Target, a nucleotidyltransferase from Gardnerella: MNPPHWLSDFVLPNQDESDANYSARLFHVFEPSFNPSNIYFRDHKVIGRRRNSPQYGLYECFQHIITKDNDDKSARLFDFERAKRIKWVKDCICNYPDCKKCSYKSCEKPLVWEERYKGVTRVRILLPSARYLVVLEDAVKKHDCYYLITAFYADHDNYIDAERNRYERAKRINKTIQ

Starting minibinder: MKLTQAQRDEGYATAFNTFIFFGGERLLDAVMEVRRAHEAGESSRTFLRKLRKFDRAKRRYLREAAQ

The two are predicted to dock like this:
Amino acid sequence: MNPPHWLSDFVLPNQDESDANYSARLFHVFEPSFNPSNIYFRDHKVIGRRRNSPQYGLYECFQHIITKDNDDKSARLFDFERAKRIKWVKDCICNYPDCKKCSYKSCEKPLVWEERYKGVTRVRILLPSARYLVVLEDAVKKHDCYYLITAFYADHDNYIDAERNRYERAKRINKTIQ
Amino acid sequence: MKLTQAQRDEGYATAFNTFIFFGGERLLDAVMEVRRAHEAGESSRTFLRKLRKFDRAKRRYLREAAQ
């Protein structure tokens, strides 16, 4: 199965671009969709993490998207595979519904479901063959929005298989989203 | 002293990355001053002043966090 046709190209570093310049440029690619937010999930705005300063919440969200834990989880380190996919966050949130009537028969449909996490409802959007996950927090009742918690590329099949299993469990209790 | 555009870009990117990876919400105002000066094309003197202000705020934050 092919990844969805609506996935954007990677954002690659320019020749001789420092990691600092690349990261800042990635933020300038990411920010316009979220400050102010013009991204919607099921008719509600998606914004950065819940913080007193919405702008800081967006910065924190970006940091988590372009990094991953080091081996002993003592710090988060810049991760090129996650960073280059920065456009896929918006792509997944905005375009997953288009797959209902997609004419591309080899295109893999996103898996979208709800689950409970520490007293709140989270939404997960998984592109299994693309190995990409987006996680939102459902704050519709209290704040009329969804918070973007994280998004990342997972380079191991075990993570993807575990996420597929979570989707199947959600399906059995009617918590999938179309 | 007159900075090249590449030096200005690197200066901003370094401050931005310091804010993202080491600072907290308390560095937000200082990094936004640097960003605004960078986007507005402020003089090298003004831009360097904002960078030094950010660096002082960063050092203060790190001292307090170590206590």

All structures and effects on binding described here are a prediction model's estimates, presumably sensible but never measured.

## Mutant 1: N17->L and F22->L

Two changes in the binder's first helix, N17->L and F22->L, were together predicted to boost binding over the starting design. N17 had rested against target A20 and hydrogen-bonded to its backbone, whereas leucine kept only the packing. Position 22 had no consistent target contact before or after, and binder E25 lost a hydrogen bond to the backbone of target S53. Leucine may suit the nonpolar alanine better, but neither change was tested alone. This mutant became the current lead.

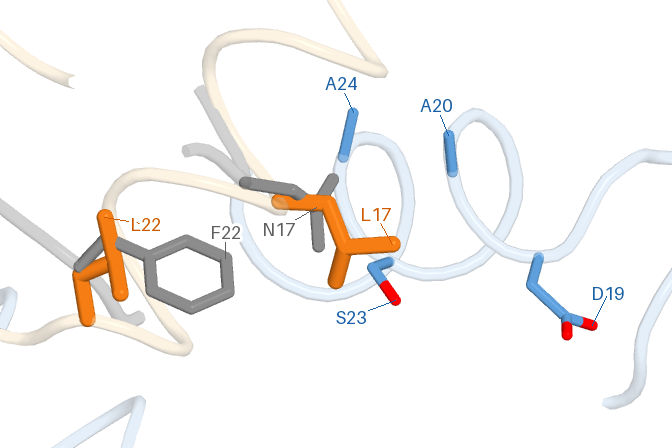
N17->L and F22->L, with old side chains in gray, new ones in orange, and target D19, A20, S23 and A24 in blue. Dashes in these pictures mark polar contacts in a single prediction; the text follows the consensus of the predictions, so the two can differ.

## Mutant 2: A13->E

With A13->E in helix 1, the binder was predicted to bind far worse than the current lead. The alanine had nestled against target A20 and N21, and the mutant could not be placed reliably on the target. A long, charged side chain probably does not fit there.

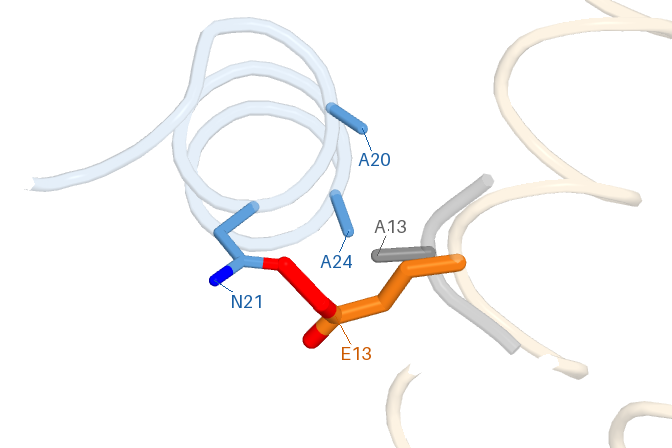
A13->E beside target A20, N21 and A24.

## Mutant 3: D9->H and A13->S

Pairing D9->H with A13->S in helix 1 gave a mutant that was inferior by the score. Position 9 only grazed target N21 in either form. Serine kept alanine's packing against target A20 and N21 and added a hydrogen bond to N21. Elsewhere, binder M32 gained contact with target Q55, while binder G23 lost its backbone hydrogen bond to target Y56. A new hydrogen bond need not bring a net gain, and the pair was dropped.

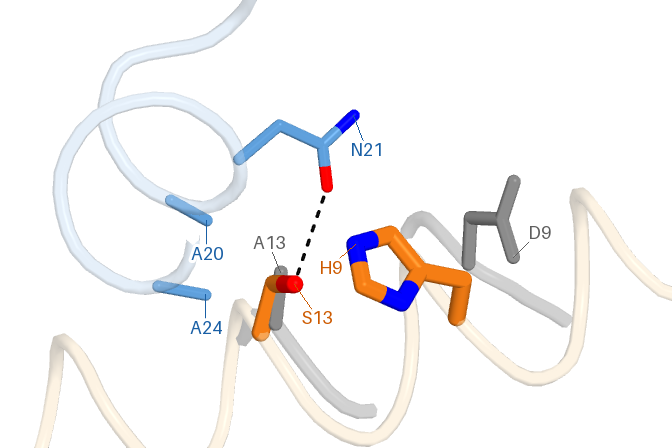
D9->H and A13->S near target A20, N21 and A24.

## Mutant 4: F19->Y

F19->Y, also in helix 1, was predicted to diminish binding sharply. The phenylalanine had lain against target Y56 and Y59, and with tyrosine no dependable complex emerged. The only addition was a hydroxyl, which may have crowded these rings or been buried without a partner.

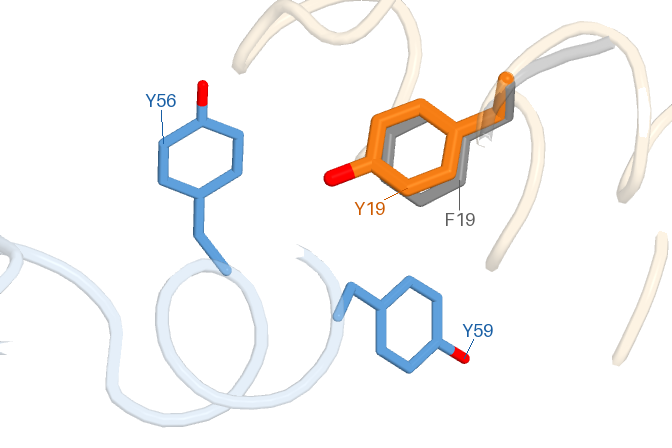
F19->Y with target Y56 and Y59.

## Mutant 5: E10->M and R35->A

The mutant combining E10->M in helix 1 with R35->A in helix 2 was far inferior by the score. E10 had hydrogen-bonded to target S18 and N21, while R35 had formed a salt bridge with target E31 and a hydrogen bond to target Y59. Neither new side chain can reproduce those bonds, which may explain why the binder's placement became uncertain. The cost of each change could not be separated here.

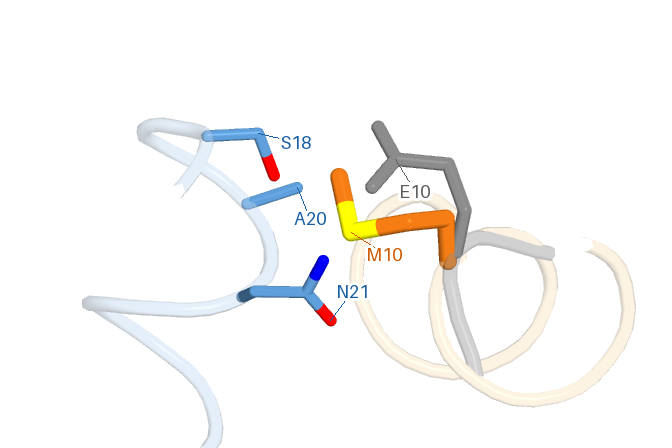
E10->M near target S18, A20 and N21, with the mutant laid onto the earlier design's pose.

## Mutant 6: F16->I and G23->T

Making F16->I in helix 1 and G23->T in the loop was predicted to diminish binding greatly. The F16 ring had sat among target A24, F27, Y59 and F62, and the G23 backbone had hydrogen-bonded to target Y56. The mutant had no convincing binding mode. Isoleucine lacks the ring's broad face and threonine restricts a backbone that glycine leaves flexible, so either could have been responsible.

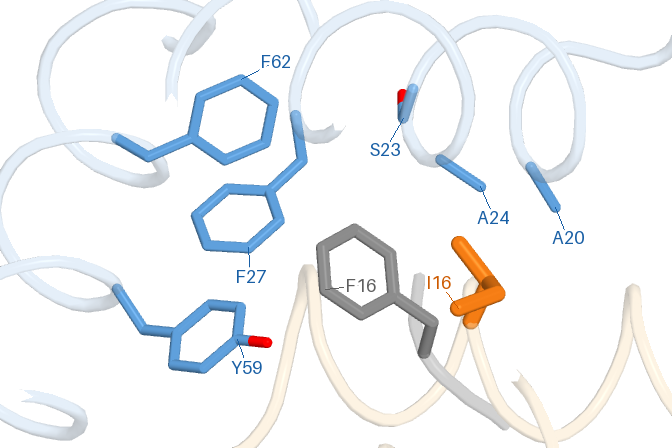
F16->I among target A24, F27, Y59 and F62.

## Mutant 7: E25->M

After E25->M in helix 2, the design was predicted to bind worse. Glutamate had leaned on target Y56, but methionine found no lasting contact, and the backbone hydrogen bond from binder G23 to that tyrosine disappeared. The glutamate may help hold the neighboring loop in position.

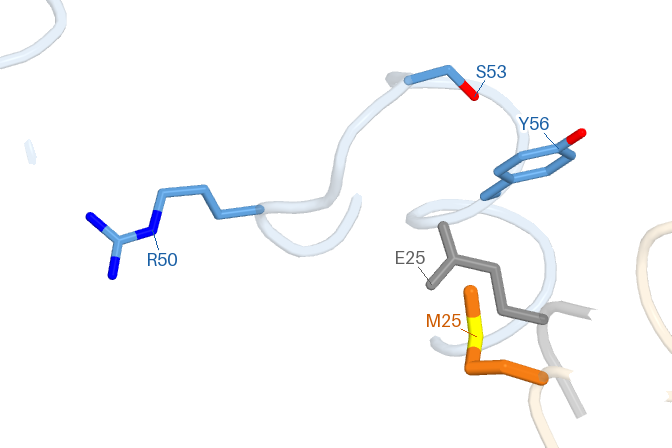
E25->M near target R50, S53 and Y56.

## Mutant 8: I20->N

By the score, I20->N in helix 1 was far inferior to the current lead. Isoleucine had packed against target Y59, F62 and Q63, with its backbone hydrogen-bonded to Q63. Asparagine is similar in size but polar, probably a poor match for this largely aromatic patch, and the modelled complex became unreliable.

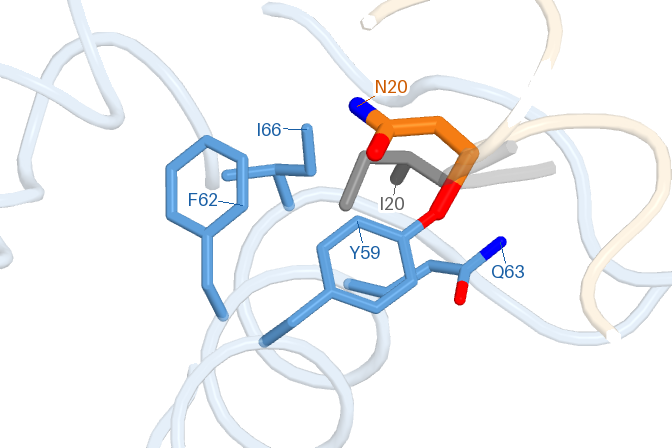
I20->N with target Y59, F62, Q63 and I66.

## Mutant 9: F16->W

The helix 1 mutant F16->W was predicted to bind much worse. Phenylalanine had fitted against target A24, F27, Y59 and F62, whereas tryptophan left the binder's position unresolved. Being aromatic was apparently not enough, and the larger double ring may exceed the available space.

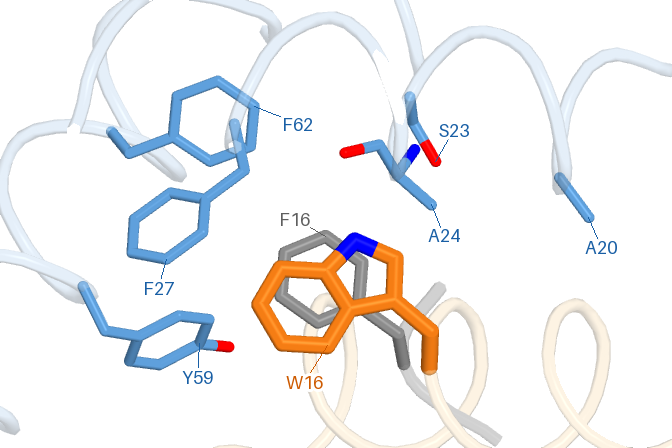
F16->W among target A24, F27, Y59 and F62.

## Mutant 10: G24->A

The loop change G24->A was superior by the score. Both glycine and alanine only brushed target Y56, so the contacts do not explain the gain. One possibility is that alanine, which allows fewer backbone shapes, steadied the turn between the helices. The current lead now carried N17->L, F22->L and G24->A.

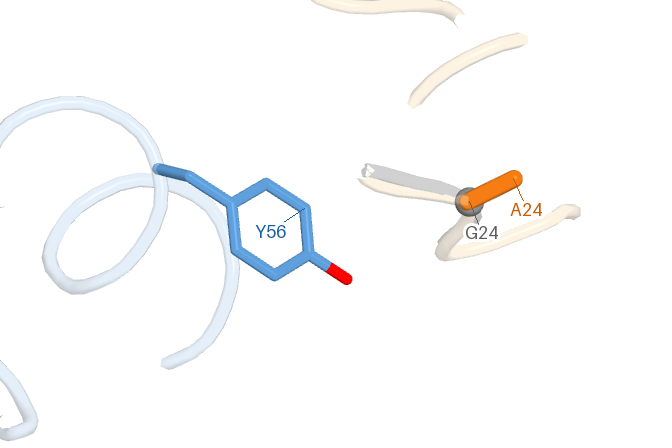
G24->A beside target Y56.

## Mutant 11: T14->V

T14->V in helix 1 was predicted to diminish binding relative to this new lead. Either residue made only marginal contact with target A20, leaving no clear interface explanation for the cost of exchanging a hydroxyl for a methyl group. Threonine stayed.

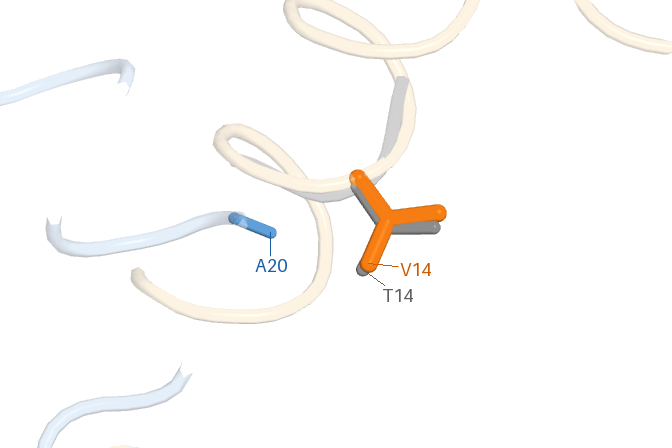
T14->V beside target A20.

## Mutant 12: R35->K

With R35->K in helix 2, the binder was predicted to bind far worse. Arginine's salt bridge to target E31 and hydrogen bond to target Y59 gave way to glancing contacts, although the backbone of binder F21 gained a hydrogen bond to target Q63. Since lysine kept the positive charge, arginine's longer reach and forked, hydrogen-bonding tip were probably what mattered.

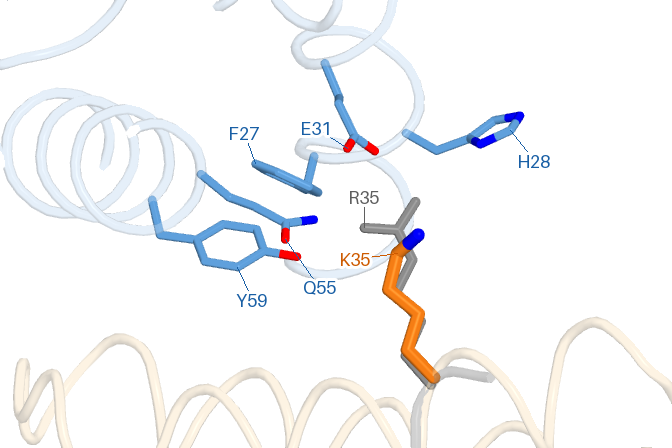
R35->K with target F27, H28, E31, Q55 and Y59.

## Mutant 13: E10->Q

E10->Q in helix 1 produced a design that was greatly inferior by the score. Glutamate had hydrogen-bonded to target S18 and N21, and the glutamine mutant could not be positioned with confidence. The two side chains are nearly the same shape, suggesting that this site prefers a charged carboxylate, whose oxygens can both accept hydrogen bonds.

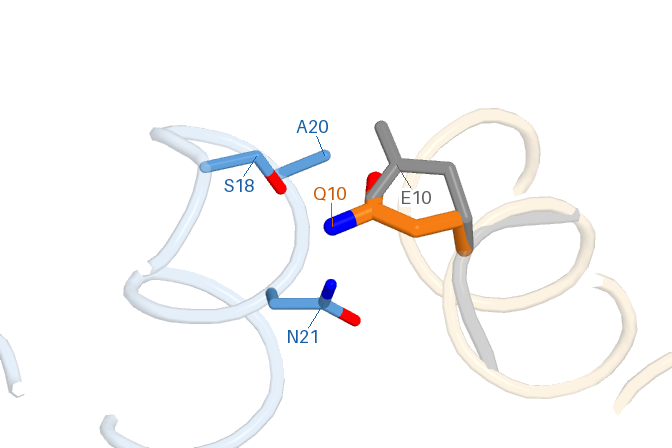
E10->Q near target S18, A20 and N21, with the mutant overlaid on the earlier design's pose.

## Mutant 14: F16->W and L28->I

Together, F16->W in helix 1 and L28->I in helix 2 were predicted to diminish binding severely. In the current lead, F16 touched target S23, A24, F27, Y59 and F62, while L28 met target Y56 and Y59. The mutant yielded no trustworthy arrangement. Tryptophan alone had done likewise in an earlier lead, so this result says little about L28->I.

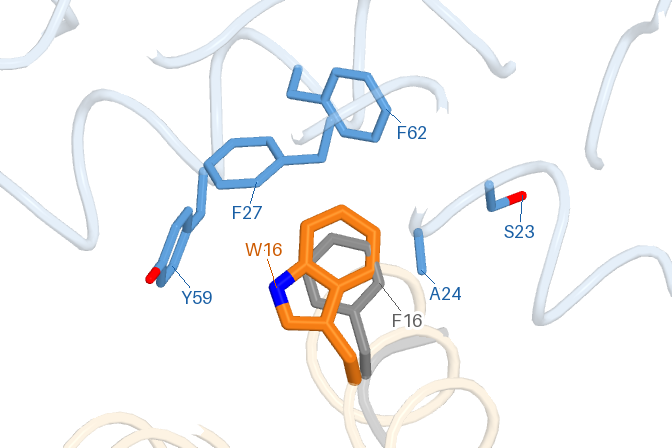
F16->W with target S23, A24, F27, Y59 and F62.

## Mutant 15: I20->A

The binder carrying I20->A in helix 1 was predicted to bind much worse. Its placement was uncertain, plausibly because a lone methyl group cannot cover the surface that isoleucine had covered on target Y59, F62 and Q63. Taken with I20->N, this suggests that the position needs both bulk and nonpolar character.

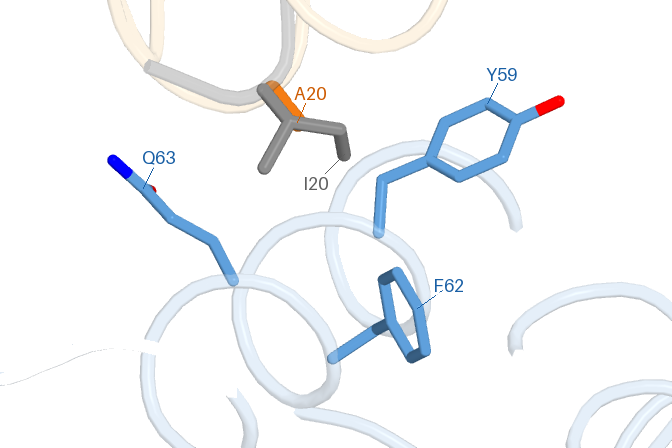
I20->A beside target Y59, F62 and Q63.

## Mutant 16: G11->L and A13->G

Combining G11->L and A13->G in helix 1 left the design far inferior by the score. G11 had made no regular target contact, A13 had sat against target A20 and N21, and the mutant lacked a well-defined binding mode. Glycine at 13 removes the contacting methyl and may loosen the helix, though the leucine could also have contributed.

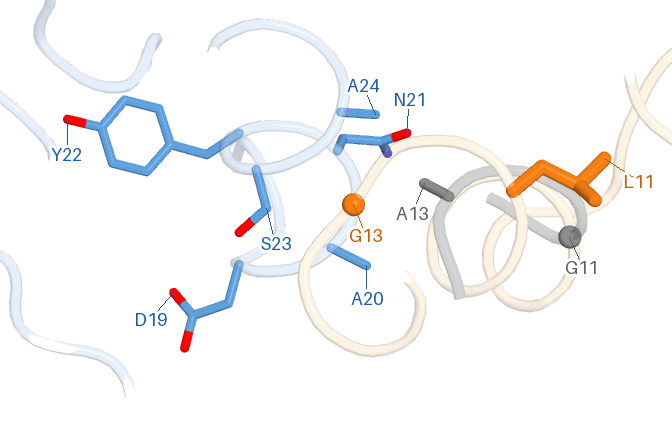
G11->L and A13->G near target residues D19 through A24, with the mutant superimposed on the earlier design's pose.

## Mutant 17: E25->F

E25->F in helix 2 was predicted to diminish binding. Phenylalanine lay against target Y56 as glutamate had, but binder R35 lost its hydrogen bond to target Y59. As with methionine, a hydrophobic replacement coincided with a lost bond elsewhere, perhaps through a small shift in how the binder sat.

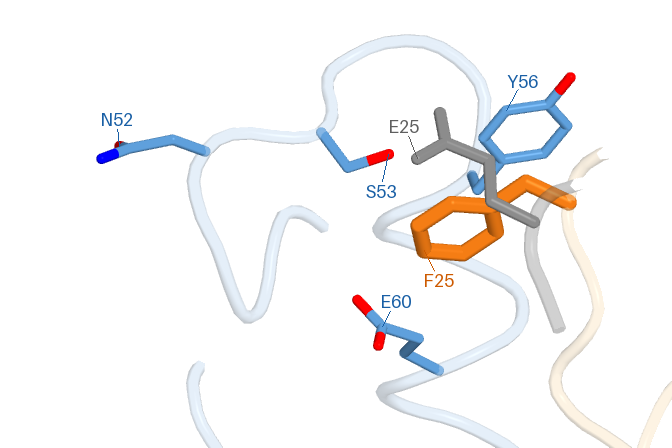
E25->F near target N52, S53, Y56 and E60.

## Mutant 18: F21->Q

With F21->Q, near the end of helix 1, the design was predicted to bind far better than the current lead. Phenylalanine had contacted target T67 and F78. Glutamine instead lay along target R76 and L77 and hydrogen-bonded to the backbone of F78, while its own backbone bonded to target Q63. Binder L17 also gained contact with target D19 and F78, and binder I20 with target I66. The slim amide probably satisfied an exposed backbone group on the target strand and let the helix settle closer. The change was kept.

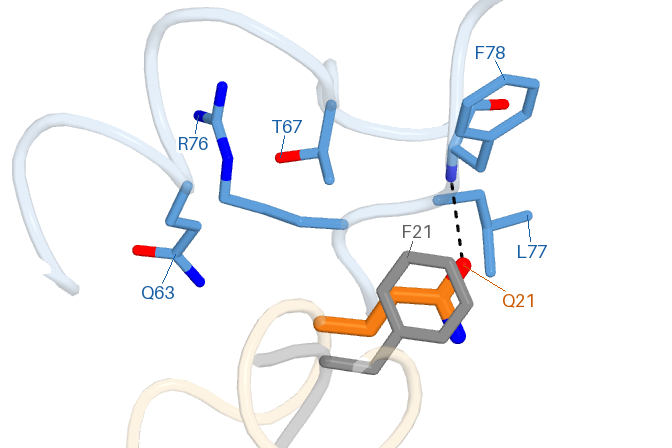
F21->Q with target Q63, T67, R76, L77 and F78.

## The resulting design

The best design overall carried N17->L, F21->Q, F22->L and G24->A. It was predicted to bind far better than the start, with a confidently modelled interface.

Final sequence: MKLTQAQRDEGYATAFLTFIQLGAERLLDAVMEVRRAHEAGESSRTFLRKLRKFDRAKRRYLREAAQ

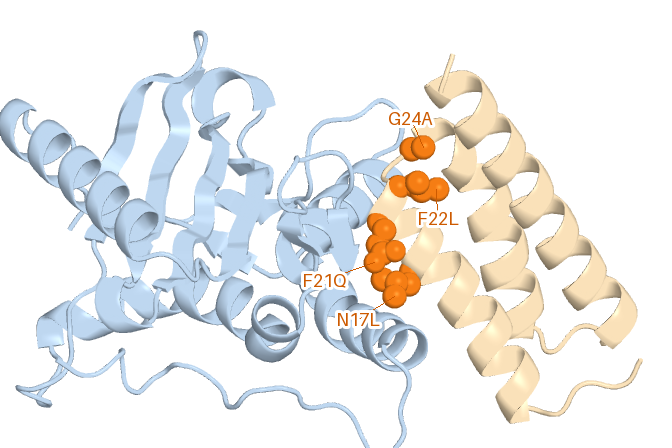
The final complex, with the target in pale blue, the binder in pale orange and side chains that differ from the start as orange spheres.

## What this target wants from a binder

The predictions favor a closely fitted hydrophobic center, with binder F16, F19 and I20 covering target F27, Y56, Y59 and F62, and binder L28 and M32 alongside. Around it, they favor specific polar partners on the binder: glutamate at 10 for target S18 and N21, arginine at 35 for target E31 and Y59, and glutamine at 21 for the backbone of target F78. They also favor alanine at binder positions 13 and 24, glutamate at 25, and leucines at 17 and 22, though these leucines were only tested as a pair. The best design kept binder G23 and its backbone bond to target Y56.

The predictions argue against a large, charged residue at binder position 13, a bigger ring at 16, a small or polar residue at 20, and hydrophobic replacements at 14 or 25. Even conservative changes deserve caution, since E10->Q, F19->Y and R35->K were each predicted to diminish binding greatly.